# Mutating a helical minibinder against a histidine phosphatase family protein

The surface covered by this binder is made mostly of loops, and it mixes arginines and histidines with scattered acidic and nonpolar side chains. It belongs to a histidine phosphatase family protein from Propionibacteriaceae. The 93-residue minibinder meets it with helix 1, helix 3 and a loop. All structures and effects on binding described here are computed predictions, not laboratory measurements.

Target sequence: MKRLYLIRHAEAEFMGRGRGDHGRVLTDEGHAQARHLGELLADAHITVVLHSTADRATQTAQGMGLSADLRPVEELYNAGTMGLLSVVADLEDAVEVAALVAHAPGVPALVDELAGPDPDPHAAASVLHHYPTATVAGIEFSGSWADLDGSRLFWAARG

Starting binder: SLVDKILFLFLKEYLEFMSDAWQRYQKLKGIPEIGAEKEEAEFYKKMHELFVEVFAEHEKEFEELVKNGASKEELSVLFMEVLEEAYQRYLKQ

Co-folded model of the target and the binder:
Amino acid sequence: MKRLYLIRHAEAEFMGRGRGDHGRVLTDEGHAQARHLGELLADAHITVVLHSTADRATQTAQGMGLSADLRPVEELYNAGTMGLLSVVADLEDAVEVAALVAHAPGVPALVDELAGPDPDPHAAASVLHHYPTATVAGIEFSGSWADLDGSRLFWAARG
Amino acid sequence: SLVDKILFLFLKEYLEFMSDAWQRYQKLKGIPEIGAEKEEAEFYKKMHELFVEVFAEHEKEFEELVKNGASKEELSVLFMEVLEEAYQRYLKQ
């Protein structure tokens, strides 16, 4: 059974240091949230982290401090659910556990799509109506990265 | 209209900003994370009104940037300034 951890980047500044939205960086609280996400995921066995190239997503991925292959992917910047799924579909079959760091509304919309008919009730209450920055949701599934068959929301946390 | 064209270009950035701003406002005012759907909707409505108001004050600057072939990145700088100013006005009301 494979697992995907879907992460909305941590708290970011409103201004992009003259580089617009793409250049918005984490706040001090955002950096602390990223470290806390890393603590929450330390035992999850994540080997790959896909992340948006936006500075705030890059800093979230780096700040988690996981021993994982960090893969910046431009297509994740402001991706909707189809874009997110397309990127996930390219993961090699040998990967068993991956994380994805990206943006609202795409990330929470994808969690809602993948939650399944019988999600963990605590996780569902936590994330299906509200997905603040530094939220992570765990999705387990029996299929491949290309189809995510039998997906279920099994866990969620705040960084 | 120019505001509609610019908003369409930055719609995803706009939506994420509004979510970020609501989260900040929620923390500031002690509004609970769950069960505040009416307050959230009222926030977005007023923020959009303020965005349109502030955009209008910068409309000439947007027109000049577009006329001069400004990149999406250059337009994004001014767009984010308009959004932040709208939020600051919301806080002061």

Each mutant is compared with the parent sequence, the best design up to that point. All mutations are in the binder.

## Glu73 to Gln

Glu73, on helix 3, only grazes target Arg19. The Gln mutant is predicted to bind worse and is set aside. Its amide gains a hydrogen bond to the Arg19 backbone, so the contacts do not explain the decline.

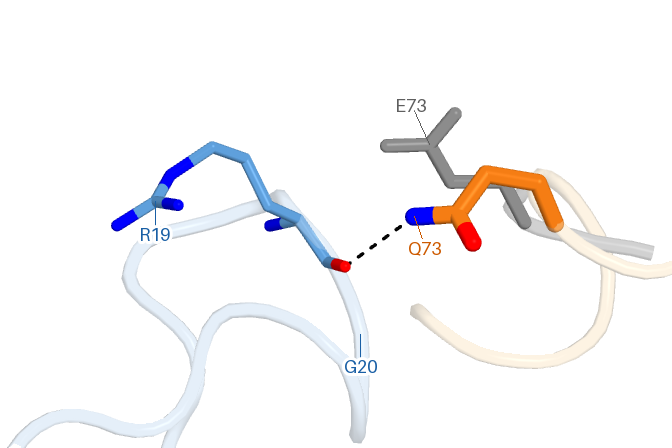
Glu73 to Gln beside target Arg19 and Gly20, with the old side chain gray, the new one orange and target residues blue. These views use one predicted model apiece and draw its polar contacts as dashes; the description keeps to bonds found in a majority of the models.

## Glu13 to Gln

On helix 1, Glu13 rests against target Asp21, bringing two negative charges together. Predicted affinity decreases with Gln, and the parent sequence stands. Gln13 keeps the contact without the repulsion, but binder Glu16 no longer packs against target His9, a loss that may outweigh the relief.

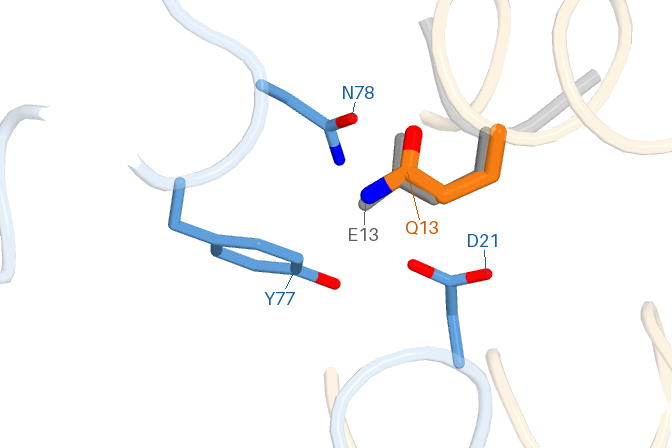
Glu13 to Gln with target Asp21, Tyr77 and Asn78.

## Lys27 to Gln

Lys27 of helix 1 forms a salt bridge with target Glu11. Replacing it leaves predicted affinity about the same, so Lys stays. Gln27 hardly reaches Glu11, and binder Glu81 loses contact with target Met15, suggesting that neither interaction is essential.

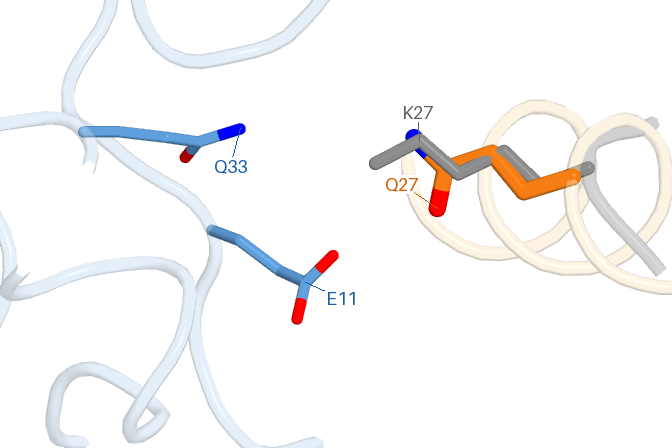
Lys27 to Gln near target Glu11 and Gln33.

## Ser76 to Asp and Met80 to Glu

Both helix 3 residues meet target Asp21: Ser76 hydrogen-bonds to its backbone, and Met80 lies against it. The double mutant is strongly disfavored by the calculation and is dropped. Both new side chains bond to that backbone and touch target Gly20, but packing is lost elsewhere, including that of binder Val77 against target Arg19. Two more carboxylates near Asp21 are probably repulsive, though their separate effects are unknown.

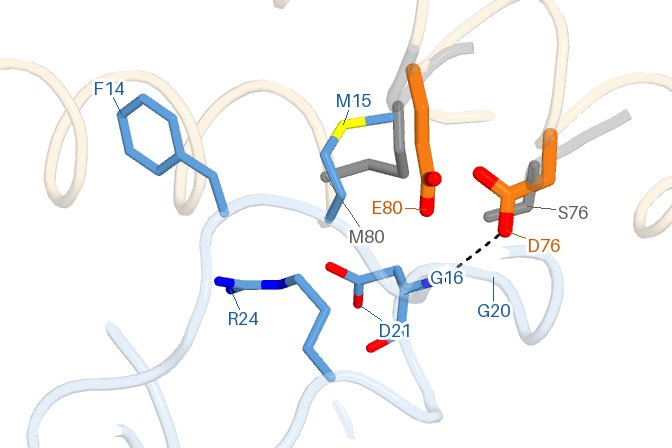
Ser76 to Asp and Met80 to Glu among target Met15, Gly20 and Asp21.

## Arg24 to Lys

The binder's Arg24, on helix 1, pairs with target Glu11, touches target Phe14 and hydrogen-bonds to the backbone of target Ala12. The Lys mutant is predicted to bind about as well and is not adopted. Only the Phe14 contact survives, so the polar interactions may contribute little overall.

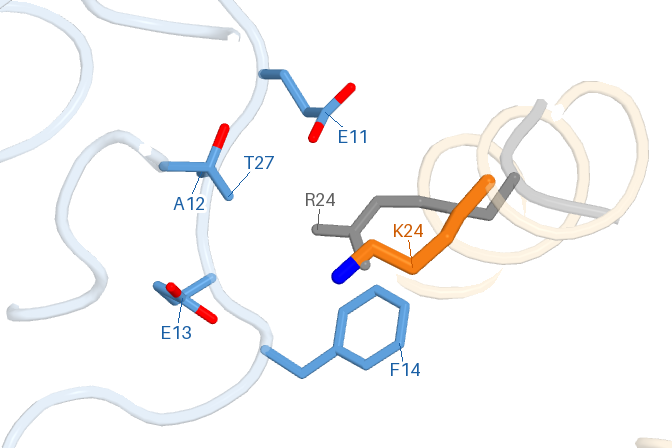
Binder Arg24 to Lys facing target Glu11, Ala12 and Phe14.

## Glu84 to Leu

Glu84 of helix 3 lies across target Phe14 and Met15. The calculation is indifferent to Leu, and Glu remains. Leu84 touches the same pair, while Met15 trades contact with binder Glu81 for binder Met80. A nonpolar side chain apparently adds little here.

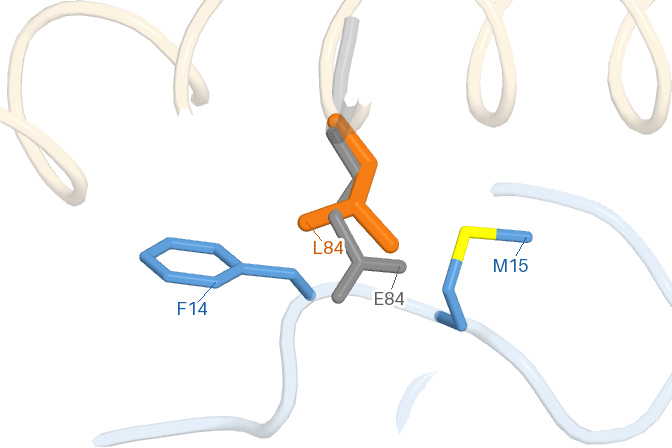
Glu84 to Leu beside target Phe14 and Met15.

## Asp20 to Glu and Glu73 to Gln

Asp20, on helix 1, forms salt bridges with target Arg8 and Arg24, while Glu73 skims target Arg19. Together the mutations are expected to enhance affinity, and this mutant becomes the parent sequence.

Glu20 keeps only the bridge to target Arg24, Gln73 bonds to the Arg19 backbone, and binder Glu16 no longer sits close to the like charge of target Asp21. Since Gln73 alone is disfavored, the gain probably depends on Glu20, by itself or in concert with Gln73. The longer acid may let the neighboring charges settle more comfortably.

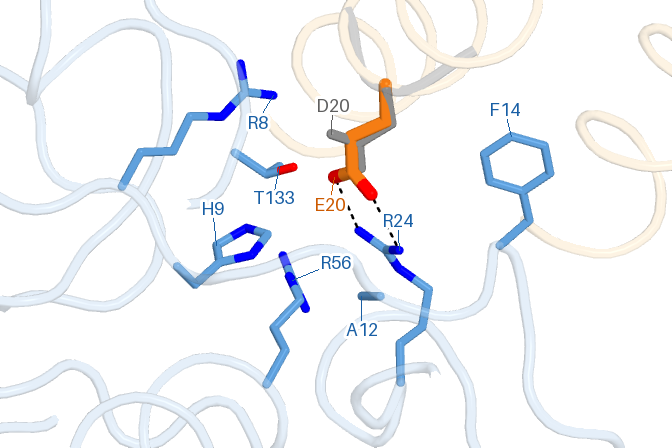
Asp20 to Glu amid target Arg8, His9, Arg24 and Arg56.

## Ser76 to Asn

The Ser76 hydroxyl bonds to the backbone of target Asp21. With Asn, predicted affinity increases, and the mutation is carried forward. The hydrogen bond persists, and binder Glu84 picks up contact with target Phe14. A neutral amide may reach the backbone with better geometry while adding no charge beside Asp21.

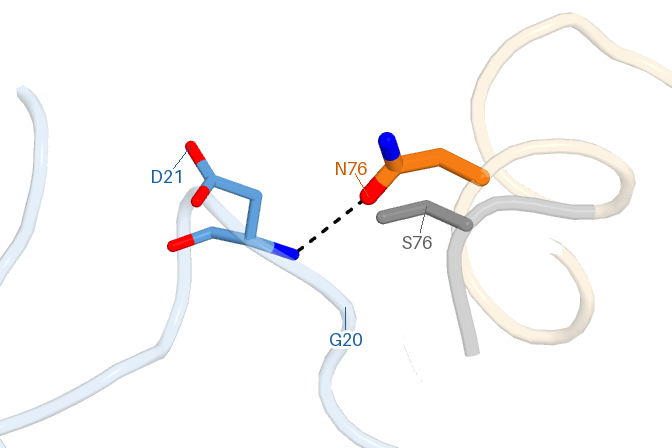
Ser76 to Asn next to target Gly20 and Asp21.

## Glu13 to Gln in the updated parent sequence

Glu13 still lies against the negative charge of target Asp21. This time Gln has no clear effect on predicted affinity, and Glu is retained. Gln13 again keeps the packing, but binder Glu16 loses no contact, which may explain why the earlier penalty is absent. In neither background does removing the repulsion help.

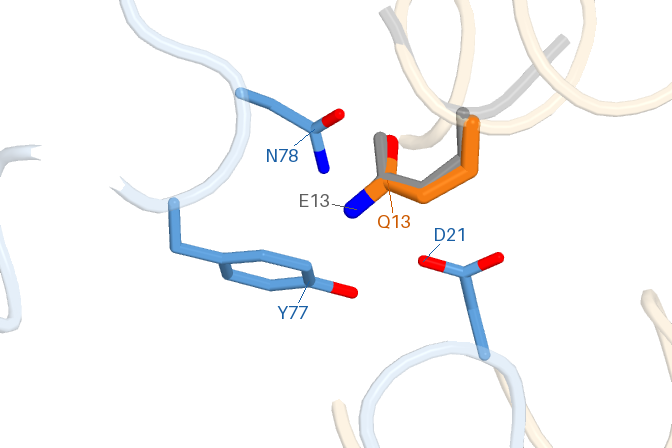
Glu13 to Gln in the updated parent sequence, with target Asp21, Tyr77 and Asn78.

## Ser19 to Thr and Glu84 to Phe

Ser19 of helix 1 hydrogen-bonds to target Arg8. Glu84 touches target Phe14 and Met15, and here also bonds to the target backbone at Met15 and Gly16. The double mutant is level with the parent sequence by the score, so neither change is kept. Thr19 preserves its hydrogen bond, Phe84 keeps only the packing, and binder Ile34 meets target His130. The mutations may each be neutral, or they may cancel.

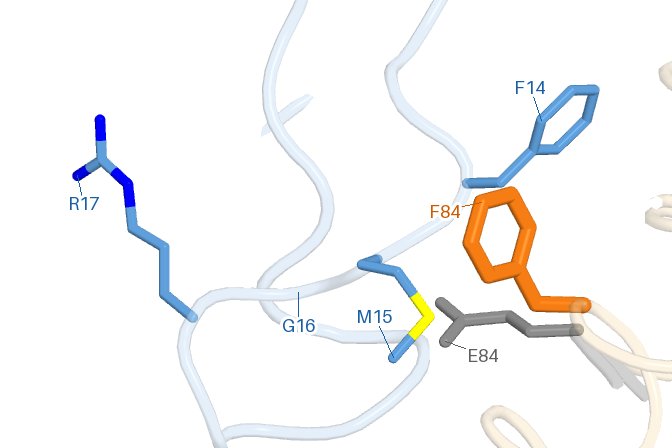
Glu84 to Phe with target Phe14, Met15, Gly16 and Arg17.

## Ser19 to Tyr

Here a bulky ring replaces the small serine bonded to target Arg8. The mutant is predicted to bind far worse and is discarded. Tyr19 presses against target Arg8 and Ala104 and bonds to the backbone of target Tyr131. However, binder Gln23 loses its bond to the backbone of target Thr133, and binder Arg24 and Glu84 lose some packing. The ring probably crowds helix 1 out of position.

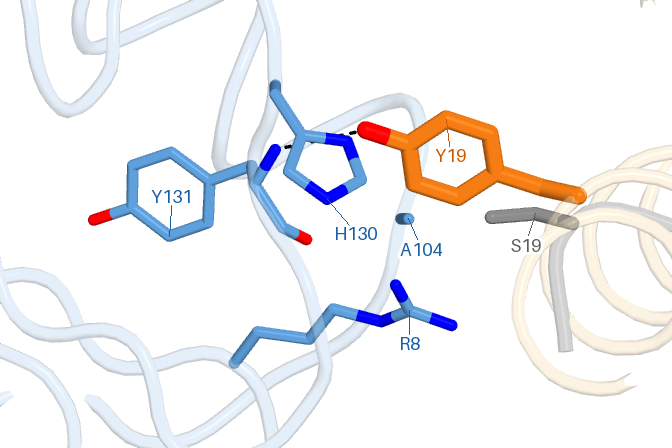
Ser19 to Tyr among target Arg8, Ala104, His130 and Tyr131.

## Glu84 to Leu in the updated parent sequence

Glu84 now combines packing against target Phe14 and Met15 with bonds to the nearby backbone. Predicted affinity again holds steady with Leu, which is not retained. Leu84 merely brushes Phe14, while binder Ile34 gains contact with target His130. The interactions at position 84 appear dispensable.

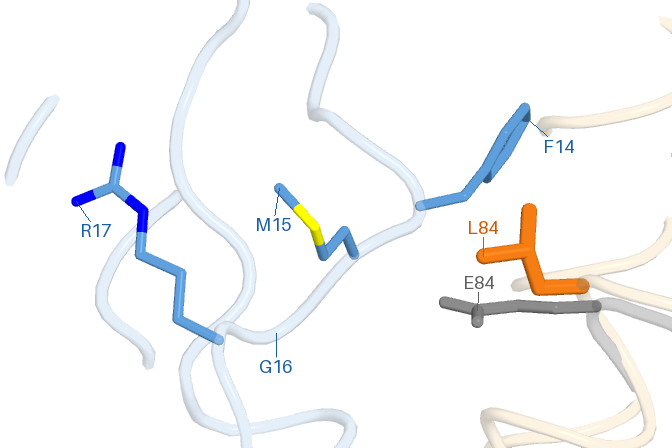
Glu84 to Leu alongside target Phe14, Met15, Gly16 and Arg17.

## Glu20 to Trp

Glu20 pairs with target Arg24. Trp is expected to reduce affinity sharply, so Glu stays. The mutant cannot be placed reliably on the target, leaving its contacts unknown. A large, uncharged indole plausibly fits poorly in this arginine-rich site.

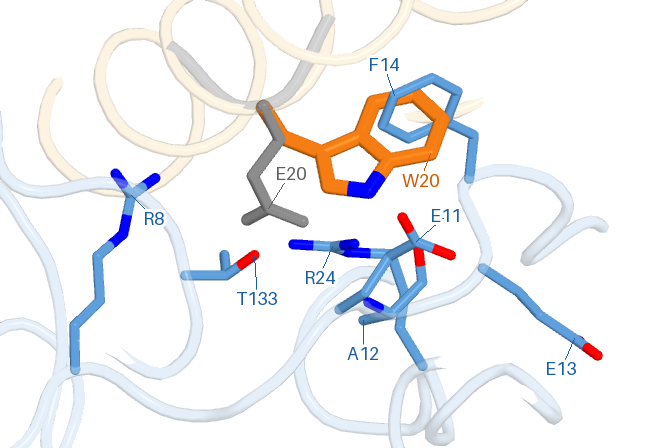
Glu20 to Trp laid onto the parent sequence's pose, near target Arg8, Phe14, Arg24 and Thr133.

## Lys12 to Gly

Lys12, on helix 1, leans on target Asn78 and hydrogen-bonds to its backbone. Gly is favored by the calculation and enters the parent sequence. It scarcely touches Asn78, but binder Glu13 gains a hydrogen bond to target Tyr77, and binder Glu16 gains one to the backbone of target Ala104. Although glycine usually destabilizes helices, removing the side chain may let these neighbors seat better.

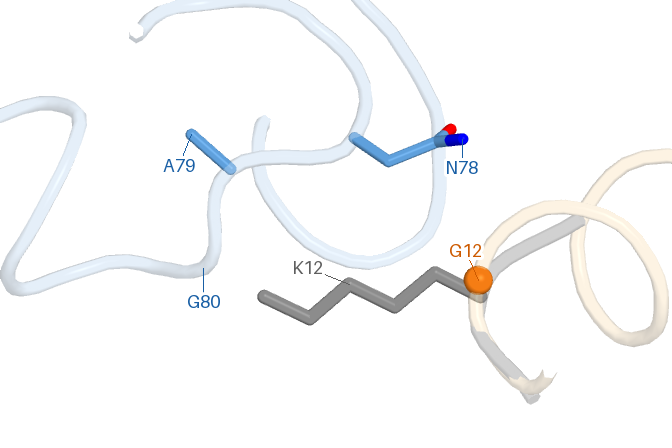
Lys12 to Gly beside target Asn78, Ala79 and Gly80.

## Glu84 to Lys

This mutation reverses the charge resting against target Phe14 and Met15. The calculation shows no real preference, and the parent sequence is unchanged. Lys84 contacts only Met15, consistent with a tolerant position.

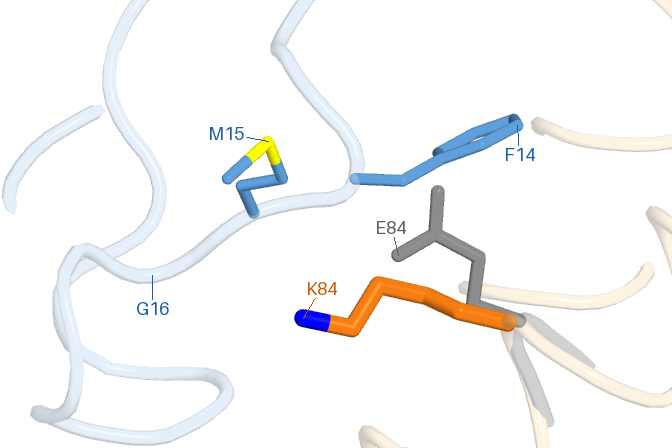
Glu84 to Lys with target Phe14, Met15 and Gly16.

## What this surface asks of a binder

The best design carries Lys12 to Gly, Asp20 to Glu, Glu73 to Gln and Ser76 to Asn. It is predicted to bind far better than the starting binder, and its interface is modelled with confidence.

Final binder: SLVDKILFLFLGEYLEFMSEAWQRYQKLKGIPEIGAEKEEAEFYKKMHELFVEVFAEHEKEFEELVKNGASKQELNVLFMEVLEEAYQRYLKQ

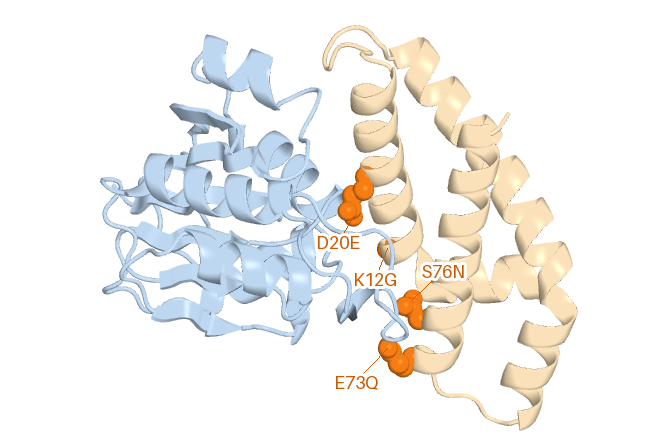
The final complex, with the target pale blue, the binder pale orange and side chains that differ from the start as orange spheres.

The predictions favor acids on helix 1 facing the target's basic cluster. Binder Glu16, never mutated, engages target Arg8, Arg56, His9 and His103, while binder Glu20 pairs with target Arg24. Nearby, they favor small residues: Gly at binder position 12 and a compact hydroxyl side chain at 19. On helix 3, they favor neutral Asn76 bonding to the backbone of target Asp21, whereas Gln73 is favored only in company with Glu20.

Other contacts persist but are untested. Binder Phe17 and Tyr87 lie against target Phe14, binder Gln23 bonds to target Thr133, and binder Glu33 pairs with target Arg158. Binder positions 24, 27 and 84 tolerate the substitutions tried.

The calculation most strongly disfavors large aromatics at binder positions 19 and 20, and a pair of acids at 76 and 80 beside target Asp21.